Engineer: The target is a flagellar motor switch protein FliG C-terminal domain-containing protein from Chloroflexota.

Target sequence: MANLDRILTLTDHNIQFWLRTIDEQDLLNGMVGVSAEVRQRVGNNLSPRAKVAVRDYVEAHSDLNQHIIDASIARLESALNMIR

Starting binder: NDDLEIVSSNRAGSRSGKGSLFSLAYILAKPNEDPNIVREVDLKRLNDDEVLAEHFRVDEETEEDELIGEVIIPVSDVTEEELVEKVVEFANQ

A model of the two together, with the target as the first chain:
């Protein structure tokens, strides 16, 4: 599974549970490195204000260091693996 | 009918190291408000016993928001259902 693609198969309930367990900065960094489809699926489970904040961050940090993105995604994936 | 009612709940903003308590944004609406306007109440944990609730009016067309009000809600021994009731009461003040 690459770059949180499993998100696309989860229910809204499970995505919201996952979102409750993760760090906000990791979410922001991770959203820079995922597909548009994953970003949209996650965004559908964020409040209007949070959705805008994520989009603005991604647009402002399109050149974020890949090692930072990878580290954040690894932590996000670890949290995702605890959800069945 | 002036009453705000919850229409959904979503993950709100920051978890800043104290995110072990359930952190939510409650999305509310009322019948006569402009359909582009959404009310969002964000819950932010202040400490083990208290949550800050912030009520935002969000214009989804312009993506601008405005803080309408805030309240500190004690959460020691408060059930999820009781918290929801307090949020709705706060939003309708």
């Amino acid at each position: 599974m690459a770059n949180l693609d499993r998100i696309l198969t989860l229910t809204d309930h499970n995505i919201q549970f996952w979102l409750r367990t993760i760090d906000e900065q990791d979410l922001l960094n991770g959203m820079v490195g995922v597909s548009a489809e994953v970003r949209q699926r996650v965004g559908n489970n964020l409040s209007p204000r949070a959705k805008v904040a994520v989009r603005d961050y991604v647009e402002a940090h399109s050149d974020l260091n890949q090692h930072i993105i990878d580290a954040s995604i690894a932590r996000l994936e670890s949290a995702l693996n605890m959800i069945r | 009918n002036d009453d705000l009612e919850i229409v959904s709940s979503n993950r709100a903003g920051s978890r800043s190291g104290k995110g072990s308590l359930f952190s939510l944004a409650y999305i509310l609406a009322k019948p006569n408000e402009d359909p582009n306007i959404v009310r969002e109440v964000d819950l932010k944990r202040l400490n083990d016993d208290e949550v800050l609730a912030e009520h935002f009016r969000v214009d989804e067309e312009t993506e601008e928001d405005e803080l309408i009000g805030e309240v500190i809600i004690p959460v020691s021994d408060v059930t999820e259902e009781e918290l929801v009731e307090k949020v709705v009461e706060f939003a309708n003040q």

Analyst: All structures and outcomes here come from comparing computed predictions, not from measurements.

Engineer: The first round is E40D. The binder's Glu40, on strand 3, contacts target Ser47 and Arg49, hydrogen bonding to Ser47 and to the Arg49 backbone. What happens?

Analyst: Predicted affinity is lower, and the model cannot place the variant reliably. Aspartate keeps the charge but is one carbon shorter, so it may not reach those partners.

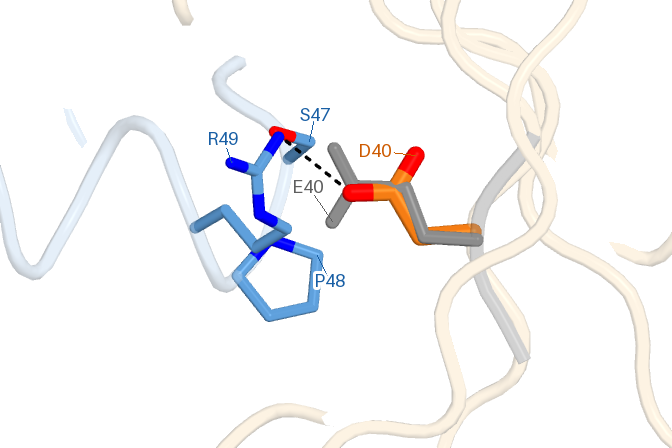
E40D beside target Ser47, Pro48 and Arg49, with the old side chain gray, the new one orange and target residues blue. Only one of the repeated predictions is pictured each time, with dashes for its possible hydrogen bonds; a bond that most other predictions lack is treated as absent in the text.

Engineer: On the same strand, Asp42 forms a salt bridge with target Arg49. What about D42Y?

Analyst: That is a much poorer predicted binder, again without a dependable pose. Tyrosine removes the charge pairing and probably adds awkward bulk. The starting design stays.

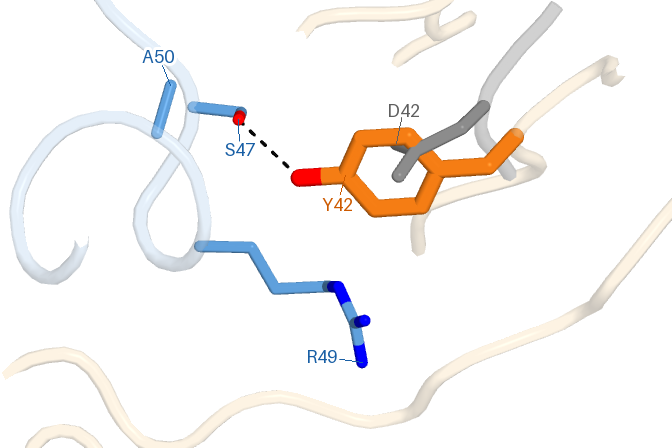
D42Y with target Ser47, Arg49 and Ala50.

Engineer: Ala12, on the binder's strand 1, only grazes target Ser47. How does A12V fare?

Analyst: It is predicted to be beneficial and is carried forward. The binder shifts, and Val12 rests against target Glu24 and Leu27. Binder Gly13 gains backbone hydrogen bonds with target Leu19 and Ile22, while binder Arg11 loses some contacts. A slightly larger nonpolar group seems to seat this stretch better.

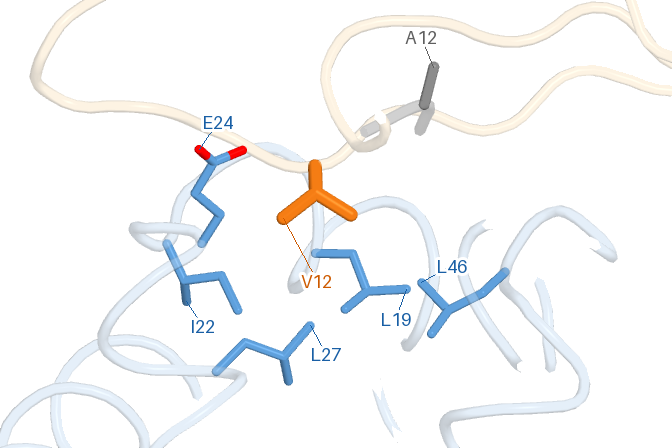
A12V with target Leu19, Ile22, Glu24, Leu27 and Leu46, the old binder overlaid on the new pose.

Engineer: Asn10, also on strand 1, hydrogen bonds to the backbone of target Asn45 and touches Leu46 and Ser47. And N10Y?

Analyst: Predicted affinity is higher, so it joins A12V in the best design so far. Tyr10 lies against all of those residues, without the hydrogen bond. Nearby, binder Ser14 gains a backbone bond to target Arg20, while binder Gly13 and Arg15 lose some of theirs. Either the packing or that rearrangement could contribute.

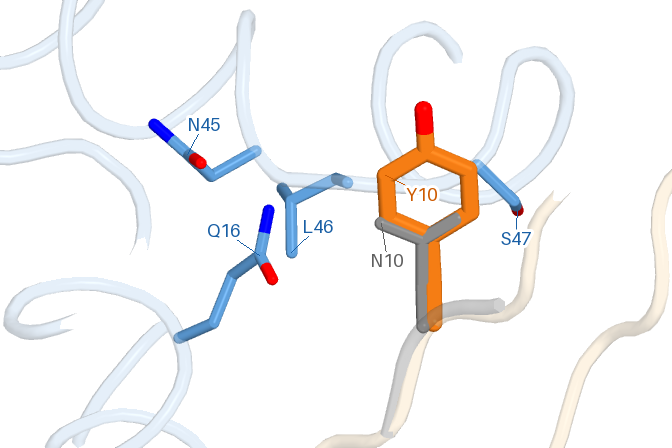
N10Y with target Gln16, Asn45, Leu46 and Ser47.

Engineer: Glu60 sits in a binder loop and just brushes target Pro48. What does E60Y do?

Analyst: The predicted effect is strongly negative, and no reliable pose emerges. So light a contact does not explain the loss, though removing an acid near target Arg49 might matter.

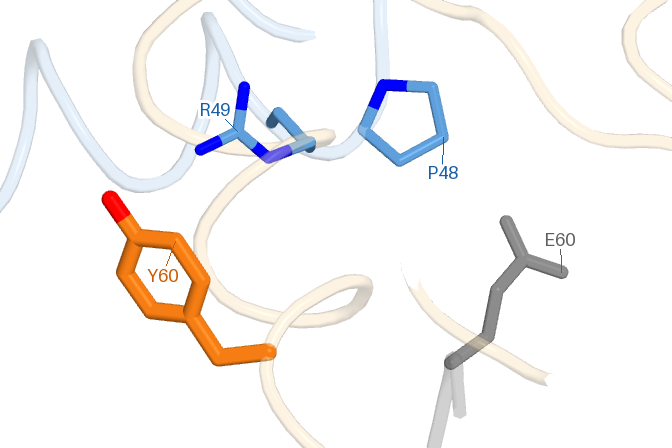
E60Y with target Pro48 and Arg49, the variant overlaid on the earlier pose.

Engineer: Next is V58W, on strand 4, where the valine leans on target Arg49.

Analyst: Predicted affinity is much lower. Trp58 reaches target Pro48 and Val52 as well as Arg49, but binder Ile27 loses Pro48 and binder Glu63 loses Val52. The large ring probably displaces its neighbours' contacts.

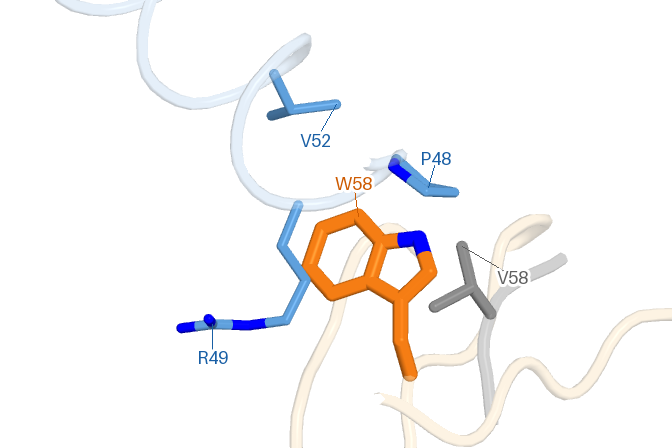
V58W with target Pro48, Arg49 and Val52.

Engineer: Gly13, in the loop after strand 1, shares a backbone hydrogen bond with target Leu19. How about G13E?

Analyst: It is predicted to be strongly deleterious. That bond survives, although the one between binder Ser14 and target Arg20 goes. The contacts leave the size of the drop unexplained. Perhaps the loop needs glycine's flexibility or its lack of a side chain.

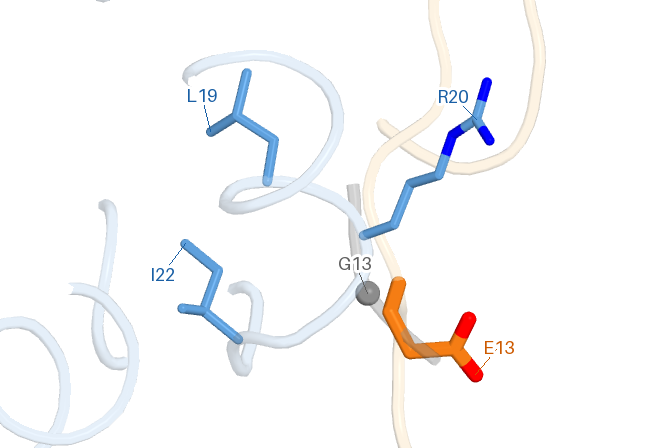
G13E with target Leu19, Arg20 and Ile22.

Engineer: Phe56, on strand 4, lies against target Arg49. What comes of F56W?

Analyst: The edit is predicted to be neutral and is not kept. Trp56 also lies against Arg49, while binder Val12 loses touch with target Leu27. Either ring can plausibly offer the arginine a flat surface.

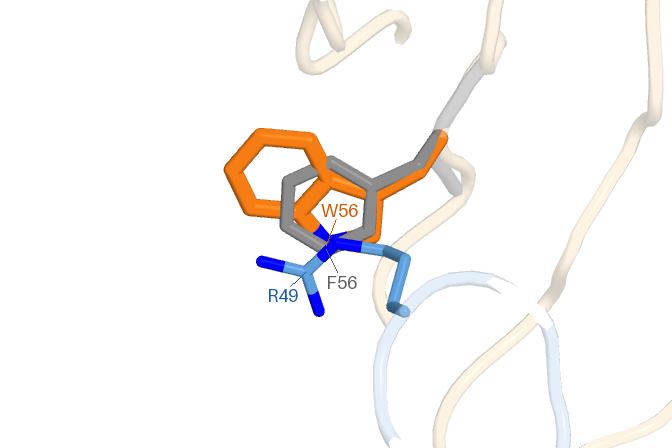
F56W with target Arg49.

Engineer: Asp65, on strand 5, makes a salt bridge to target Arg49 too. What about D65L?

Analyst: The variant is a far poorer predicted binder. Leu65 touches target Arg49 and Val52, and several other contacts reshuffle. Nonpolar packing apparently cannot replace the charge pairing.

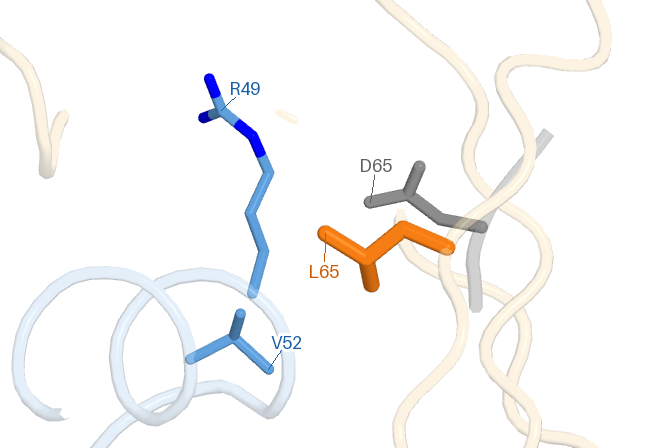
D65L with target Arg49 and Val52.

Engineer: Back to Asp42 and its salt bridge with target Arg49, this time with D42S.

Analyst: The predicted effect is negative. Ser42 hydrogen bonds to Arg49, and binder Ser14 loses its backbone bond to target Arg20. Serine does less harm than tyrosine did, but both results suggest that the negative charge matters.

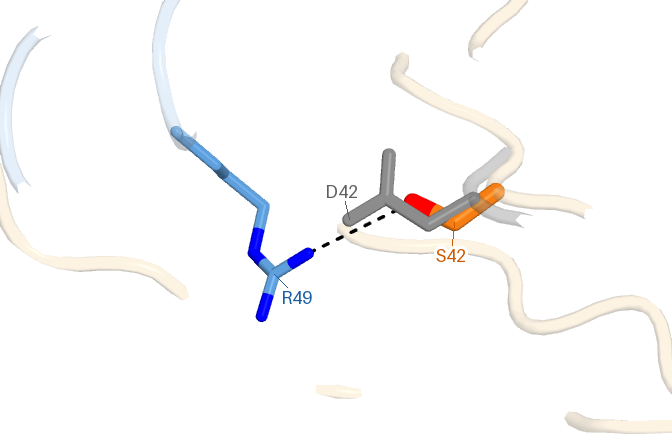
D42S with target Arg49.

Engineer: What does F56Y do to the phenylalanine resting on target Arg49?

Analyst: Predicted affinity is essentially unchanged, so Phe56 stays. Tyr56 keeps the contact, and the loss of binder Ser14's bond to target Arg20 and binder Ile27's contact with target Pro48 has no evident net cost. As with tryptophan, the aromatic face seems sufficient.

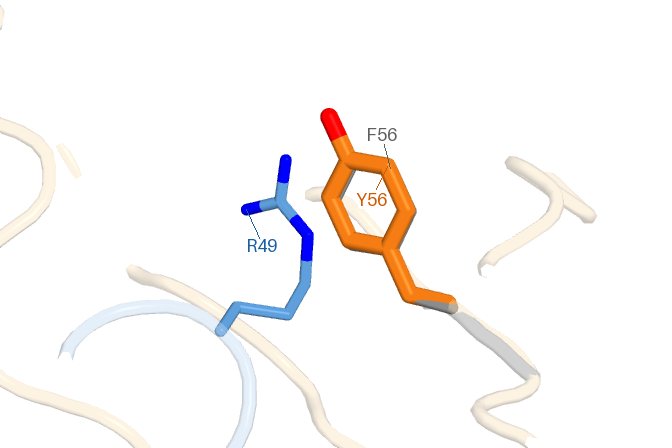
F56Y with target Arg49.

Engineer: Glu40 still hydrogen bonds to target Ser47 and the Arg49 backbone. How does E40R fare?

Analyst: Predicted affinity falls sharply, and the binder's placement becomes uncertain. Arginine likely forfeits those bonds and repels target Arg49. Together with E40D, this suggests that both charge and reach count.

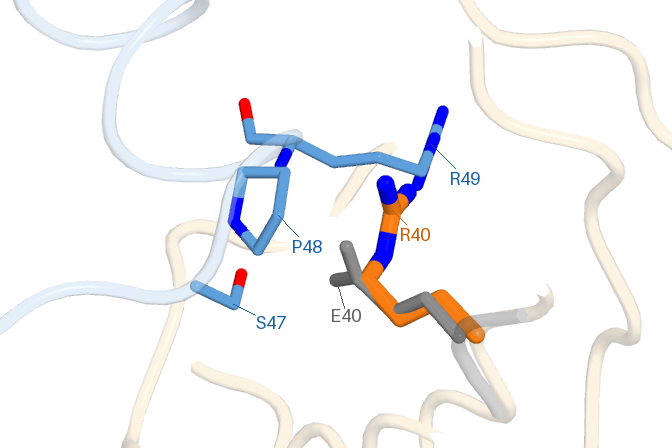
E40R with target Ser47, Pro48 and Arg49, the variant overlaid on the earlier pose.

Engineer: Val12 nestles against target Glu24 and Leu27. What happens with V12E?

Analyst: It makes a much poorer predicted binder. Glu12 leaves those residues and touches target Leu46 instead, and the bond from binder Ser14 to target Arg20 disappears. An acid probably suits neither the leucines nor the like charge of Glu24.

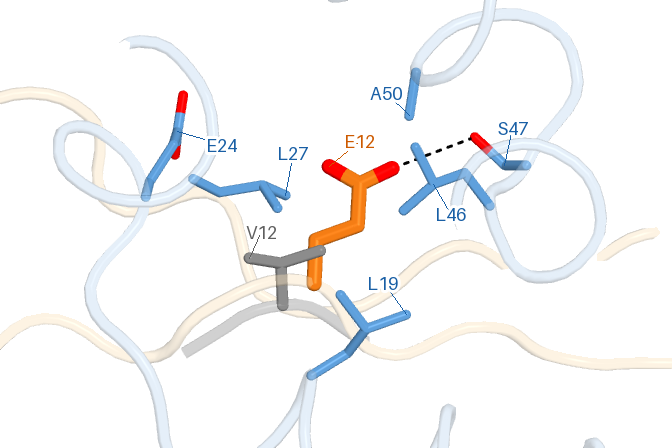
V12E with target Leu19, Glu24, Leu27, Leu46, Ser47 and Ala50.

Engineer: And V12F, replacing that same valine against target Glu24 and Leu27?

Analyst: That is predicted to be deleterious, though less so than glutamate. Phe12 keeps those contacts and adds target Leu19 and Ile22, while binder Ser14 again loses its bond to target Arg20. Touching more need not mean fitting better: alanine seems too small here and phenylalanine too large.

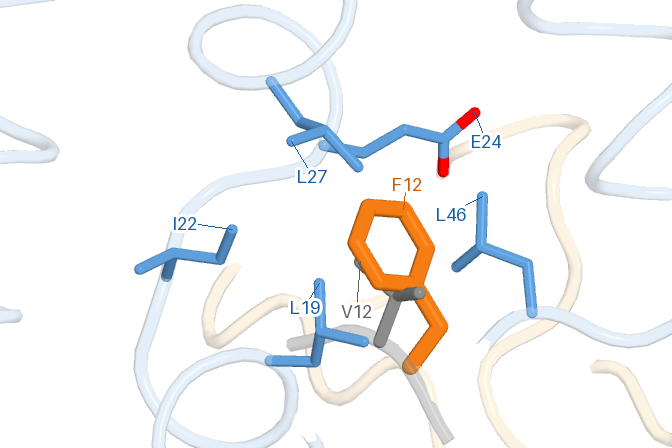
V12F with target Leu19, Ile22, Glu24, Leu27 and Leu46.

Engineer: Tyr10 covers target Asn45, Leu46 and Ser47. What is the effect of Y10S?

Analyst: It is predicted to be neutral, and Tyr10 remains. Ser10 touches target Ser47 and hydrogen bonds to its backbone. Binder Gly13 and Arg15 regain their backbone bonds as binder Ser14 loses its own. The ring therefore looks dispensable, and its packing alone is unlikely to explain the earlier gain over asparagine.

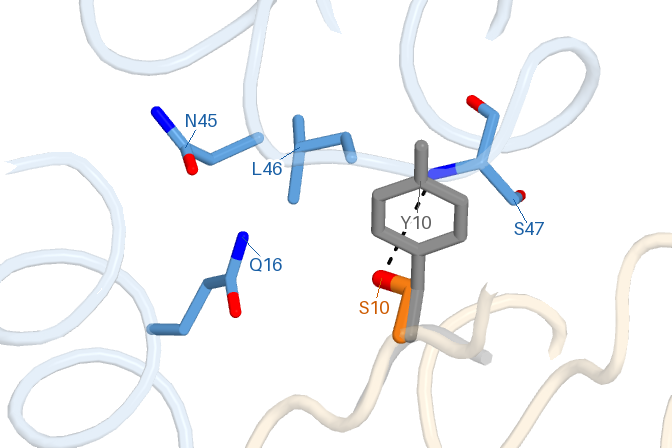
Y10S with target Gln16, Asn45, Leu46 and Ser47.

Engineer: What about F56L, at the ring that contacts target Arg49?

Analyst: The predicted effect is large and negative. Leu56 still touches Arg49, and binder Glu54 gains a salt bridge to it, but binder Glu40 and Val58 stop packing against it. Since tryptophan and tyrosine are tolerated, an aromatic ring probably helps position the arginine, perhaps through a cation–pi interaction.

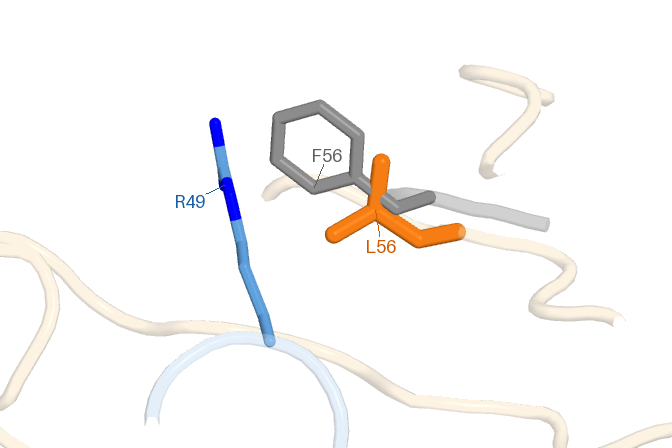
F56L with target Arg49.

Engineer: The binder's Phe22, in a loop, has no consistent contact with the target. How does F22I turn out?

Analyst: It is a better predicted binder and becomes the best design so far. The new isoleucine meets target Glu24 and Ala50. Binder Gly13 recovers backbone bonds with target Ile22 and Glu24, and binder Arg15 with target Asp23, although the bond from binder Ser14 to target Arg20 goes. Y10S changes those bonds similarly without a gain, so the isoleucine's own fit is the likelier cause.

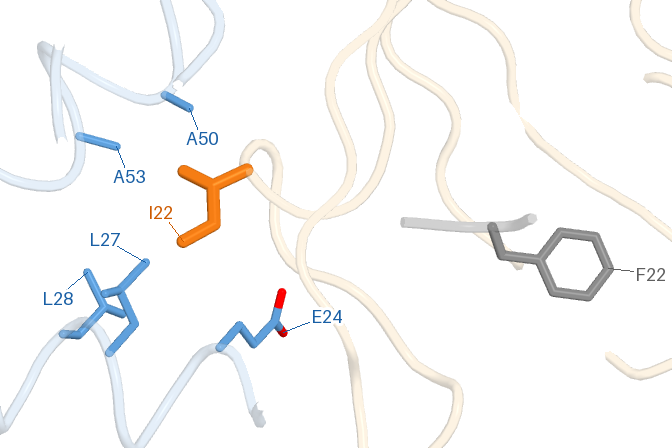
F22I with target Glu24, Leu27, Leu28, Ala50 and Ala53, the old binder overlaid on the new pose.

Engineer: Lys18, in a binder loop, makes only glancing contact with target Glu24. What about K18M?

Analyst: Predicted affinity is about the same, so the edit is not kept. Met18 is just as marginal to the interface, which suggests that the lysine's charge contributes little.

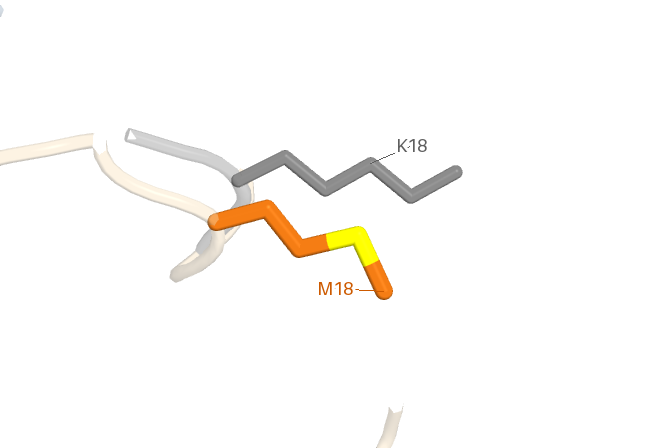
K18M, with no target residue close enough to be drawn.

Engineer: Which design is best overall?

Analyst: The one carrying A12V, N10Y and F22I. It is a far better predicted binder than the start, and its interface is modelled with confidence.

Final binder: NDDLEIVSSYRVGSRSGKGSLISLAYILAKPNEDPNIVREVDLKRLNDDEVLAEHFRVDEETEEDELIGEVIIPVSDVTEEELVEKVVEFANQ

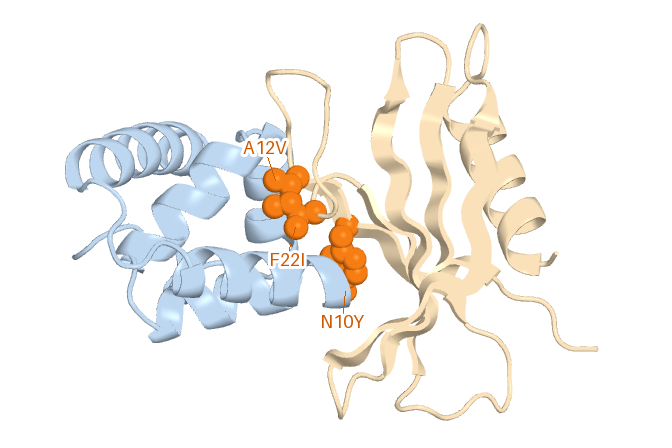
The final complex, with the target pale blue, the binder pale orange and the side chains that differ from the start as orange spheres.

Engineer: What does this target want from a binder?

Analyst: The predictions favor a close-fitting, acidic surround for target Arg49. On the binder, that means aspartates at 42 and 65 for salt bridges, and a glutamate at 40 long enough to reach target Ser47 and the Arg49 backbone. Position 56 should be aromatic, and 58 does better with valine than with tryptophan. Binder Glu63 also pairs with target Arg55, though no edit tests it.

Around target Glu24, they favor compact, branched nonpolar side chains: valine at binder position 12, which also meets target Leu27, and isoleucine at 22, which also meets target Ala50. Binder Gly13 is best kept, with its backbone bonded to target Leu19, Ile22 and Glu24. Binder Arg15, also untested, forms salt bridges with target Asp23 and Asp26, but lies near the like charge of target Arg75. Binder position 10 accepts tyrosine or serine, and 18 accepts lysine or methionine.

The changes predicted to weaken binding, and so to avoid, are shortening, neutralizing or reversing the acids around target Arg49, losing the ring at binder position 56, putting an acid at 12 or 13, and placing large rings at 12, 58 or 60.